The target was the phosphohistidine phosphatase SixA from Echinimonadaceae.

Target sequence: MLVYIMRHGEAESLAGRDKERQLTPLGSSECALVGRWLSALQPKIDYVLSSPYVRAQQSLEAVKTSWHFGHAVEETHEYLIPAAHAEQAAGYLWELANAKAVSSVLVLSHMPLVSFLVEALDSAKQSPIFWTSGVACLELDIETQMGALKWIKAPNECR

Starting minibinder sequence: RNEFVREFIRELRRVMRRFGGEFSEEQVERFIRALRRFARENTTDDEREFRREFLRAVYRVYRRIFPNFDERVIEELERVFRRLLQ

Predicted complex (target, then binder):
Amino acid sequence: MLVYIMRHGEAESLAGRDKERQLTPLGSSECALVGRWLSALQPKIDYVLSSPYVRAQQSLEAVKTSWHFGHAVEETHEYLIPAAHAEQAAGYLWELANAKAVSSVLVLSHMPLVSFLVEALDSAKQSPIFWTSGVACLELDIETQMGALKWIKAPNECR
Amino acid sequence: RNEFVREFIRELRRVMRRFGGEFSEEQVERFIRALRRFARENTTDDEREFRREFLRAVYRVYRRIFPNFDERVIEELERVFRRLLQ
């Protein structure tokens, strides 16, 4: 199963509450660029898992401007918020992989969770730093029960 | 290594003060103590790998000590990290 783990786009730096921060225009355009690039690599997504935070939902909407996955199952989970621990998300991703009906997943979340999620899935325990709109690709091998980080890219590398 | 950690901690104090109406002096000192301990005990020989490991430690310790998690603090510390890599 291929898992794409993406950090939300650049968000406003305001004095208001963190959970209410919205994407900047640059954040929206970078997410759309990443979505366009991903649509060429992975035309079909079976599942979308996302944080309930405004900036994560807006990032998903920006990705959808170029990456059309209207048949995907879309789920919003509290265990994808910034302060969450990665174990629940990692466990659920393995559950989806072992069901053998899901071949591709997009996870849209935040630092530091996305970095620790890669660590939880990757057999080499890599924990990369994500740029906003950055995306990592992992492969979960159900035969070996091992995950492998394939690559990680910043939005300016999605070309 | 010691210069990088020292400069990062100096900038970390400035970042924490910017958000600091909600952070106690005790919490900030606990944060800094944990990061200094990590740096002393880390045996990584490669300076670039050490700096990445150090930033991961920043995330873990911040999440542990500060129950009112604010991703803006993380974003500011990432900017400090990138600046110090140059």
């Amino acid at each position: 199963m291929l898992v794409y783990i993406m950090r939300h786009g650049e968000a406003e730096s305001l004095a208001g509450r963190d959970k209410e921060r919205q994407l900047t225009p640059l954040g929206s355009s970078e997410c759309a660029l990443v979505g366009r690039w991903l649509s060429a690599l992975q035309p079909k997504i079976d599942y979308v898992l996302s944080s309930p935070y405004v900036r994560a939902q807006q990032s998903l909407e920006a990705v959808k401007t170029s990456w059309h996955f209207g048949h995907a199952v879309e789920e919003t989970h509290e265990y994808l918020i910034p302060a969450a621990h990665a174990e629940q998300a990692a466990g659920y991703l393995w559950e989806l992989a072992n069901a053998k009906a899901v071949s591709s997943v997009l996870v849209l979340s935040h630092m530091p969770l996305v970095s620790f999620l890669v660590e939880a899935l990757d057999s080499a325990k890599q924990s990369p730093i994500f740029w906003t709109s950055g995306v990592a690709c992992l492969e979960l091998d159900i035969e070996t029960q091992m995950g492998a980080l394939k690559w990680i890219k910043a939005p300016n590398e999605c070309r | 290594r010691n210069e990088f950690v020292r400069e990062f901690i100096r900038e970390l104090r400035r970042v924490m003060r910017r958000f600091g109406g909600e952070f106690s002096e005790e919490q900030v000192e606990r944060f800094i103590r944990a990061l200094r301990r990590f740096a002393r005990e880390n045996t990584t020989d490669d300076e670039r790998e050490f700096r990445r490991e150090f930033l991961r430690a920043v995330y873990r310790v911040y999440r542990r000590i500060f129950p009112n998690f604010d991703e803006r603090v993380i974003e500011e510390l990432e900017r400090v990290f990138r600046r110090l890599l140059q």

All structures and binding outcomes described here came from computation, not from experiment.

## Variant 1: E78K

With E78K, the binder was predicted to bind the target far worse than the starting design, which served as the first template. Binder E78, in helix 4, had formed a salt bridge with target R7, whereas the lysine variant could not be placed reliably on the target. The charge reversal probably turned an attraction into a repulsion, and the substitution was discarded.

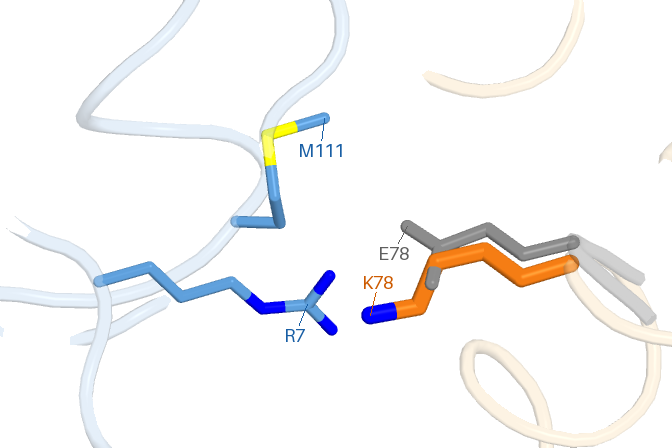
E78K laid onto the template pose near target R7 and M111, with the old side chain in gray, the new one in orange and target residues in blue. These views use one predicted model apiece and draw its polar contacts as dashes; the discussion ignores those that don't recur across predictions.

## Variant 2: R56S

For R56S, predicted binding was down. Binder R56, in helix 3, had rested against target S127, while serine only grazed S127 and F116. Binder R63 also lost its contact with target A83. Serine was probably too short to fill this part of the interface, and the template kept R56.

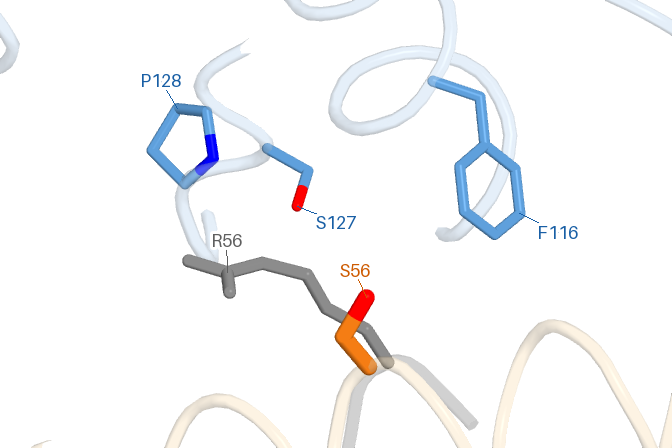
R56S beside target F116, S127 and P128.

## Variant 3: R63S+E75Y

The computed effect of R63S+E75Y on binding was strongly negative. In the template, helix 3 residue R63 lay against target A83 and H85 and hydrogen-bonded to the A84 backbone, while helix 4 residue E75 formed a salt bridge with target R21. The variant had no dependable bound structure, and the loss could not be assigned to either substitution. Neither was kept.

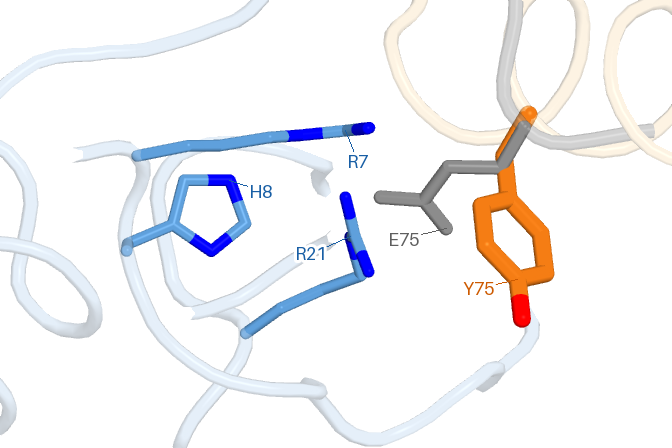
E75Y laid onto the template pose near target R7, H8 and R21.

## Variant 4: E75I

Overall, the E75I variant was predicted to bind much more weakly. Isoleucine offered no charge to replace the pairing of binder E75 with target R21, and no convincing complex emerged. This single substitution suggested that the acidic group mattered, and the template stayed unchanged.

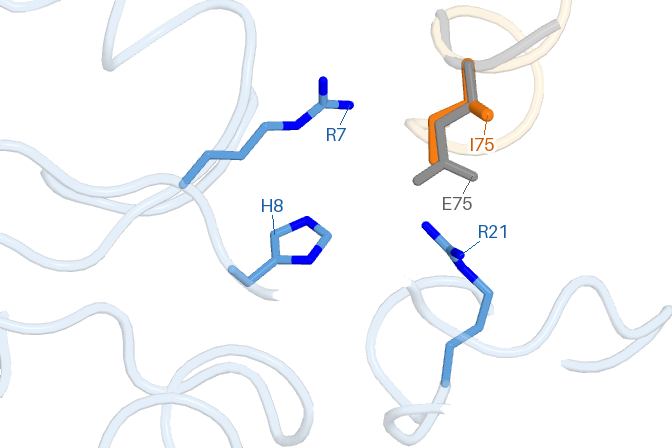
E75I superimposed on the template pose, with target R7, H8 and R21.

## Variant 5: E75W

After E75W, the binder showed a large loss in predicted affinity relative to the template. Its position on the target was again uncertain, so no contacts could be assigned to the tryptophan. Neither a branched aliphatic side chain nor a large aromatic one had stood in for glutamate, consistent with a need for negative charge opposite target R21. Binder E75 was retained.

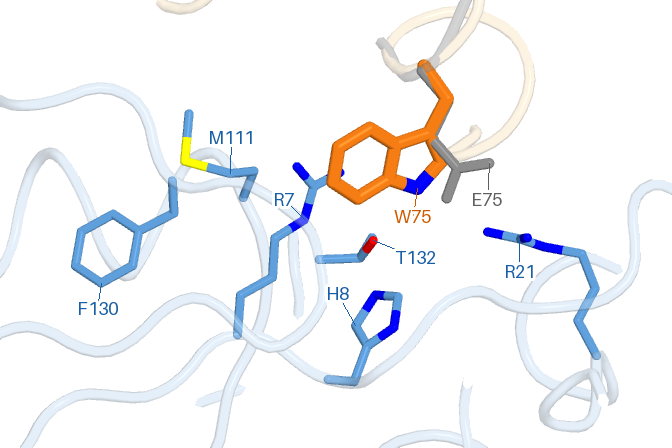
E75W laid onto the template pose among target R7, H8, R21, M111, F130 and T132.

## Variant 6: E71L+R82M

When E71L+R82M was introduced, the binder was expected to bind far worse. Both positions lay in helix 4. Binder E71 had formed salt bridges with target R7 and R55 and hydrogen bonds with H8 and H110, while binder R82 had leaned on target W131. The variant yielded no trustworthy binding mode. Leucine was plausibly a poor match for the polar, basic pocket around binder E71, although the two substitutions were not separated here. Both were dropped.

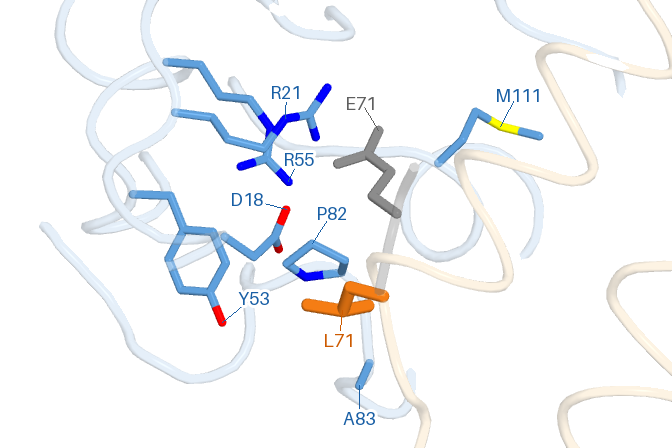
E71L with target D18, R21, Y53, R55, P82, A83 and M111.

## Variant 7: R60L

For R60L, predicted binding was essentially flat. Binder R60, in helix 3, had contacted target F116 and formed a salt bridge with E119. Leucine kept the F116 contact and gave up the bridge. Either that charge pair contributed little, or nonpolar packing made up for it. With no clear gain, the template kept R60.

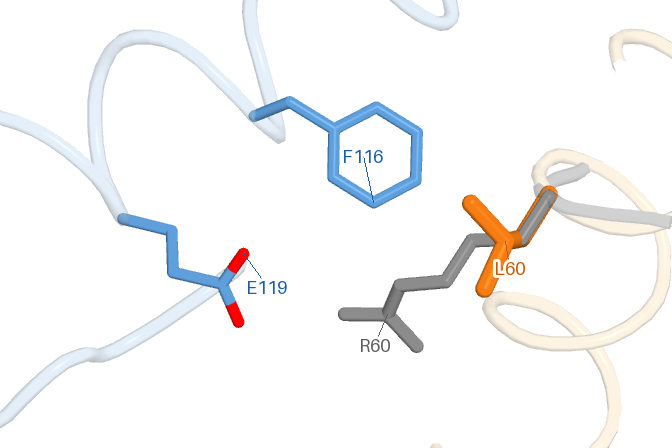
R60L beside target F116 and E119.

## Variant 8: Y59F

The modelled effect of Y59F on binding was positive. At this helix 3 position, both rings packed against target M111, P112 and F116, so the contacts alone did not explain the gain. Removing the hydroxyl may have spared the cost of burying a polar group against a nonpolar patch. This variant became the template.

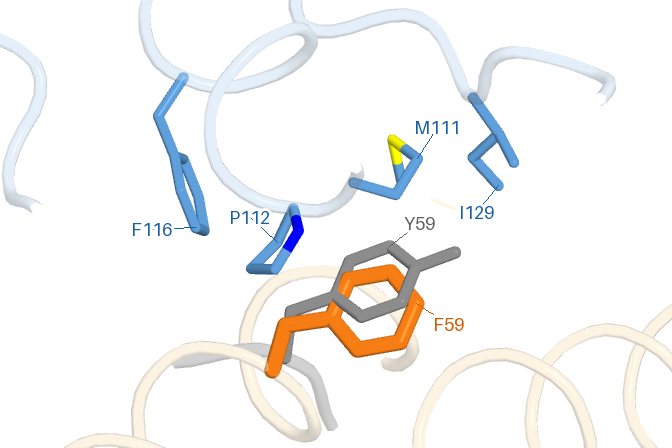
Y59F with target M111, P112, F116 and I129.

## Variant 9: R63L

On balance, the R63L variant was predicted to bind more weakly. Leucine still touched target A83 and F116 and added P112, but lost the contact with H85 and the hydrogen bond to the A84 backbone. Elsewhere, binder F59 lost contact with target F116, and binder R72 exchanged hydrogen bonds to the backbone of target S13 and A15 for one to L14. Arginine's long reach and charged tip may have suited this site better than a compact hydrocarbon, and R63 stayed in the template.

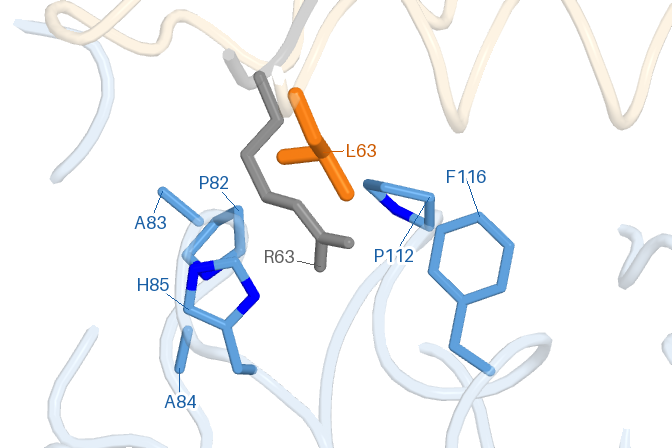
R63L among target P82, A83, A84, H85, P112 and F116.

## Variant 10: E71P

Following E71P, computed affinity fell far below that of the template. Proline lay against target D18 and P82, but the salt bridges to R7 and R55 and the hydrogen bonds to H8 and H110 were gone. So was the hydrogen bond from the binder backbone to target D18, in keeping with proline's lack of an amide hydrogen. Binder R63, D70 and R72 also lost contacts. Loss of the polar network was the likely cause and would also fit the result for E71L+R82M. The substitution was rejected.

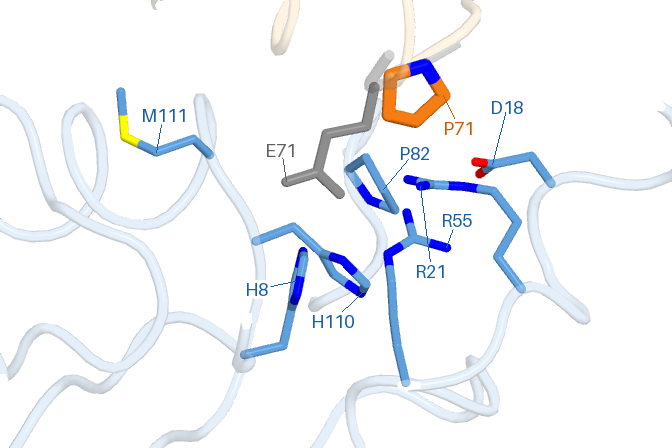
E71P with target H8, D18, R21, R55, P82, H110 and M111.

## Variant 11: R56L

With R56L, the binder was predicted to bind the target better. In the current template, R56 touched target S127 and hydrogen-bonded to its backbone. Leucine gave up that bond but packed against target F116, S127 and I129. Meanwhile, binder R52, one helical turn away, gained hydrogen bonds to the side chain and backbone of target S127 and a contact with I129.

The gain came although binder F59 lost contact with target F116 and binder R72 lost its bonds to the backbone of target S13 and A15. Together with R56S, the result suggested that position 56 benefited from nonpolar bulk, with R52 able to take over the polar role. R56L was carried forward alongside Y59F.

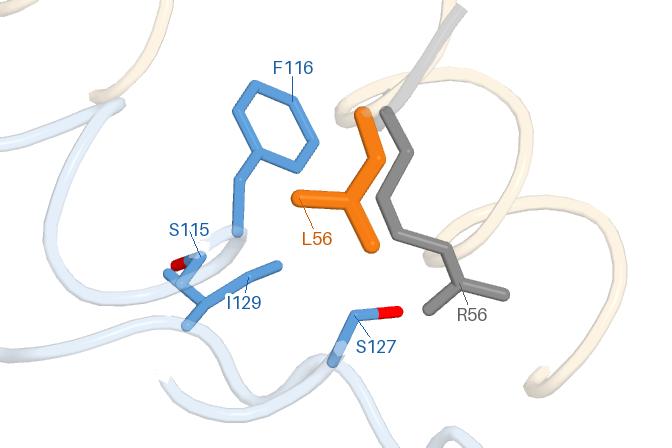
R56L beside target S115, F116, S127 and I129.

## Variant 12: R63H

The prediction for R63H was that binding went down. Histidine hydrogen-bonded to the backbone of target A83 and A84 and sat against H85, P112 and F116, so its own contacts did not readily explain the decline. Around it, binder R52 lost a hydrogen bond to target S127 while binder R60 gained one, and binder L56 and F59 lost contact with target F116 and P112, respectively. The shorter side chain may have reached the target backbone at the expense of neighboring packing. The template retained arginine.

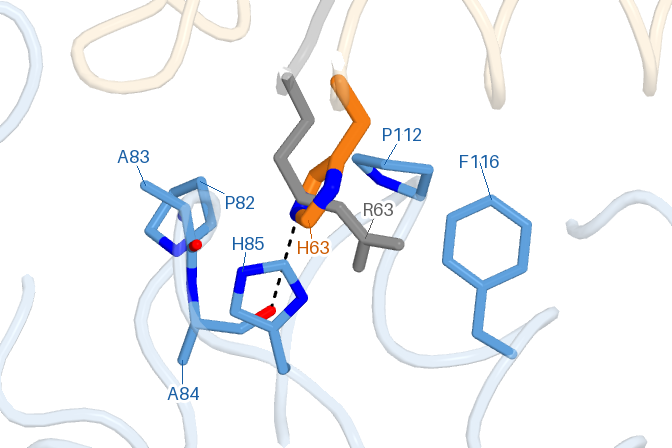
R63H among target P82, A83, A84, H85, P112 and F116.

## Variant 13: I65L+I74V

The predicted effect of I65L+I74V on binding was positive. Binder position 65, in helix 3, made no persistent target contact with either side chain. In helix 4, I74 had only brushed target M111 and P112, whereas valine settled against M111. Binder R82 also came close to the like-charged target R7. The smaller valine may have fitted more snugly, but an indirect contribution from L65 could not be excluded. Both substitutions entered the template.

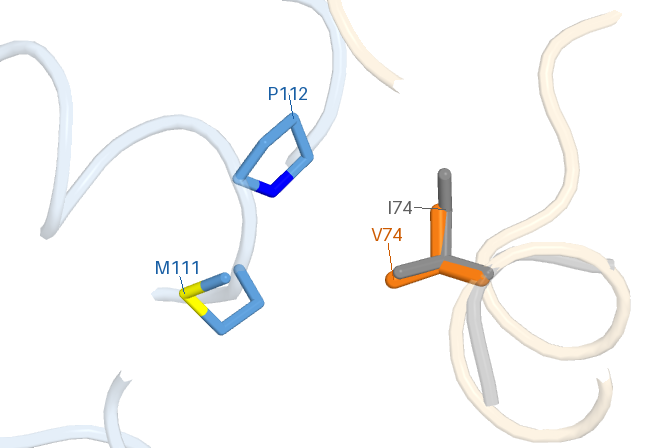
I74V beside target M111 and P112.

## Variant 14: R72N

All told, the R72N variant was computed to bind more weakly. Binder R72, in helix 4, had lain against target S13 and R21 and hydrogen-bonded to the backbone of L14 and G16. Asparagine removed the positive charge near target R21 and formed a hydrogen bond with it, but no longer reached the other loop residues. Those loop contacts apparently outweighed any repulsion, and R72 was kept.

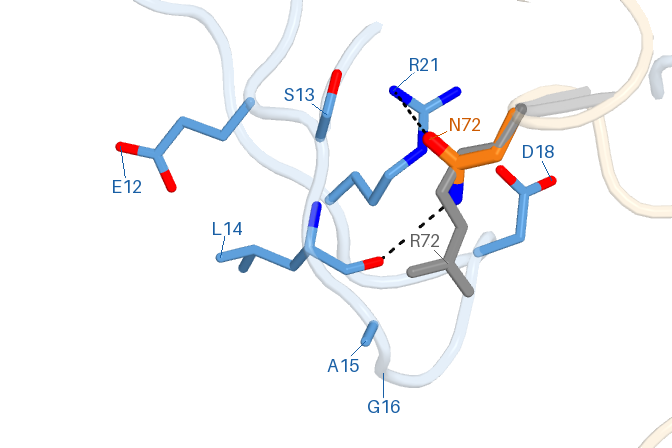
R72N with target E12 through G16, D18 and R21.

## Variant 15: F69Y

After F69Y, the binder showed a large drop in modelled affinity relative to the template. Binder F69, in the loop between helices 3 and 4, had nestled against target P82, A83 and P112, and tyrosine kept those partners. However, binder E71 lost contact with target P82, binder V74 lost target M111, and binder R82 no longer lay near target R7. The added hydroxyl may have been hard to accommodate in this nonpolar site, although the contact changes only partly explained so large a loss. The substitution was discarded.

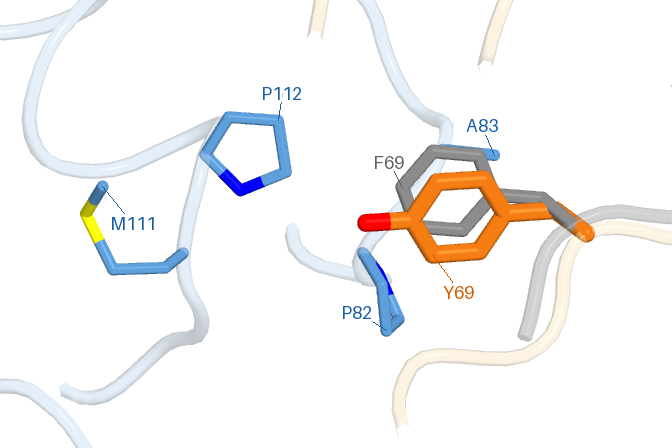
F69Y with target P82, A83, M111 and P112.

## Variant 16: R82E

With R82E, the binder was expected to bind about as well as the template. Binder R82 had rested on target W131 while lying near the positive charge of target R7, and glutamate made no lasting contact with the target. Lost packing and relieved repulsion may have cancelled, or the position may have contributed little. The template was left as it was.

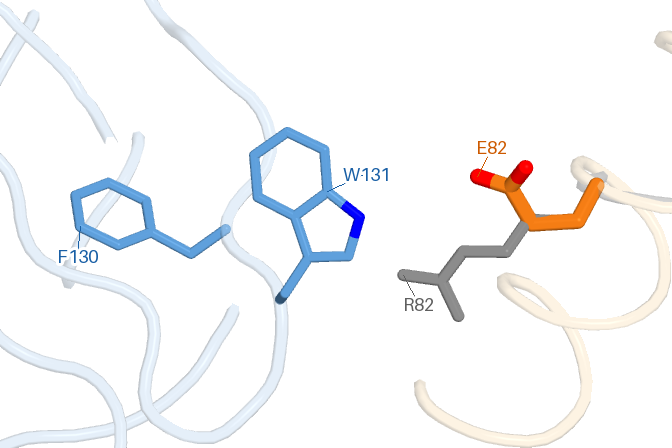
R82E beside target F130 and W131.

## Final design

The best design was variant 13, which carried R56L+Y59F+I65L+I74V relative to the start. It was predicted to bind far better than the starting design, and its interface was modelled with confidence.

Final sequence: RNEFVREFIRELRRVMRRFGGEFSEEQVERFIRALRRFARENTTDDEREFRREFLLAVFRVYRRLFPNFDERVVEELERVFRRLLQ

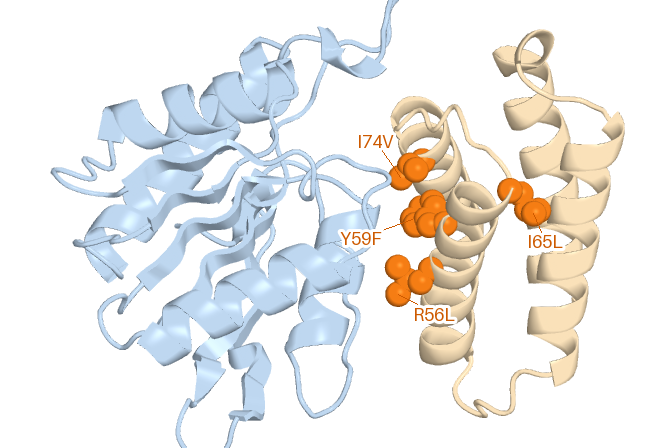
The whole final complex, with the target in pale blue, the binder in pale orange and the side chains that differ from the start as orange spheres.

## What the predictions favored

The predictions favored acidic side chains on binder helix 4 facing the target's basic residues: E71 at target R7, R55, H8 and H110, E75 at target R21, and E78 at target R7. Every variant that replaced one of these glutamates fared far worse. Arginine was preferred at binder positions 63 and 72, probably because it could reach the backbone of target loops while packing along its length.

Against the target's nonpolar surface, the predictions favored hydrophobic side chains: binder L56 at target F116, binder F59 at target M111 and P112, and binder F69 at target P82, A83 and P112. Binder V74, at target M111, was tested only together with L65. Binder L55 and F81 contacted target I129 and binder R52 bonded to target S127, but these were never varied. Binder positions 60 and 82 each tolerated the one substitution tested there alone.

For predicted affinity, the changes to avoid were removing or reversing the charge at binder positions 71, 75 and 78, shortening the arginines at 63 and 72, placing a small polar residue at 56, and using tyrosine in place of phenylalanine at 59 or, above all, at 69.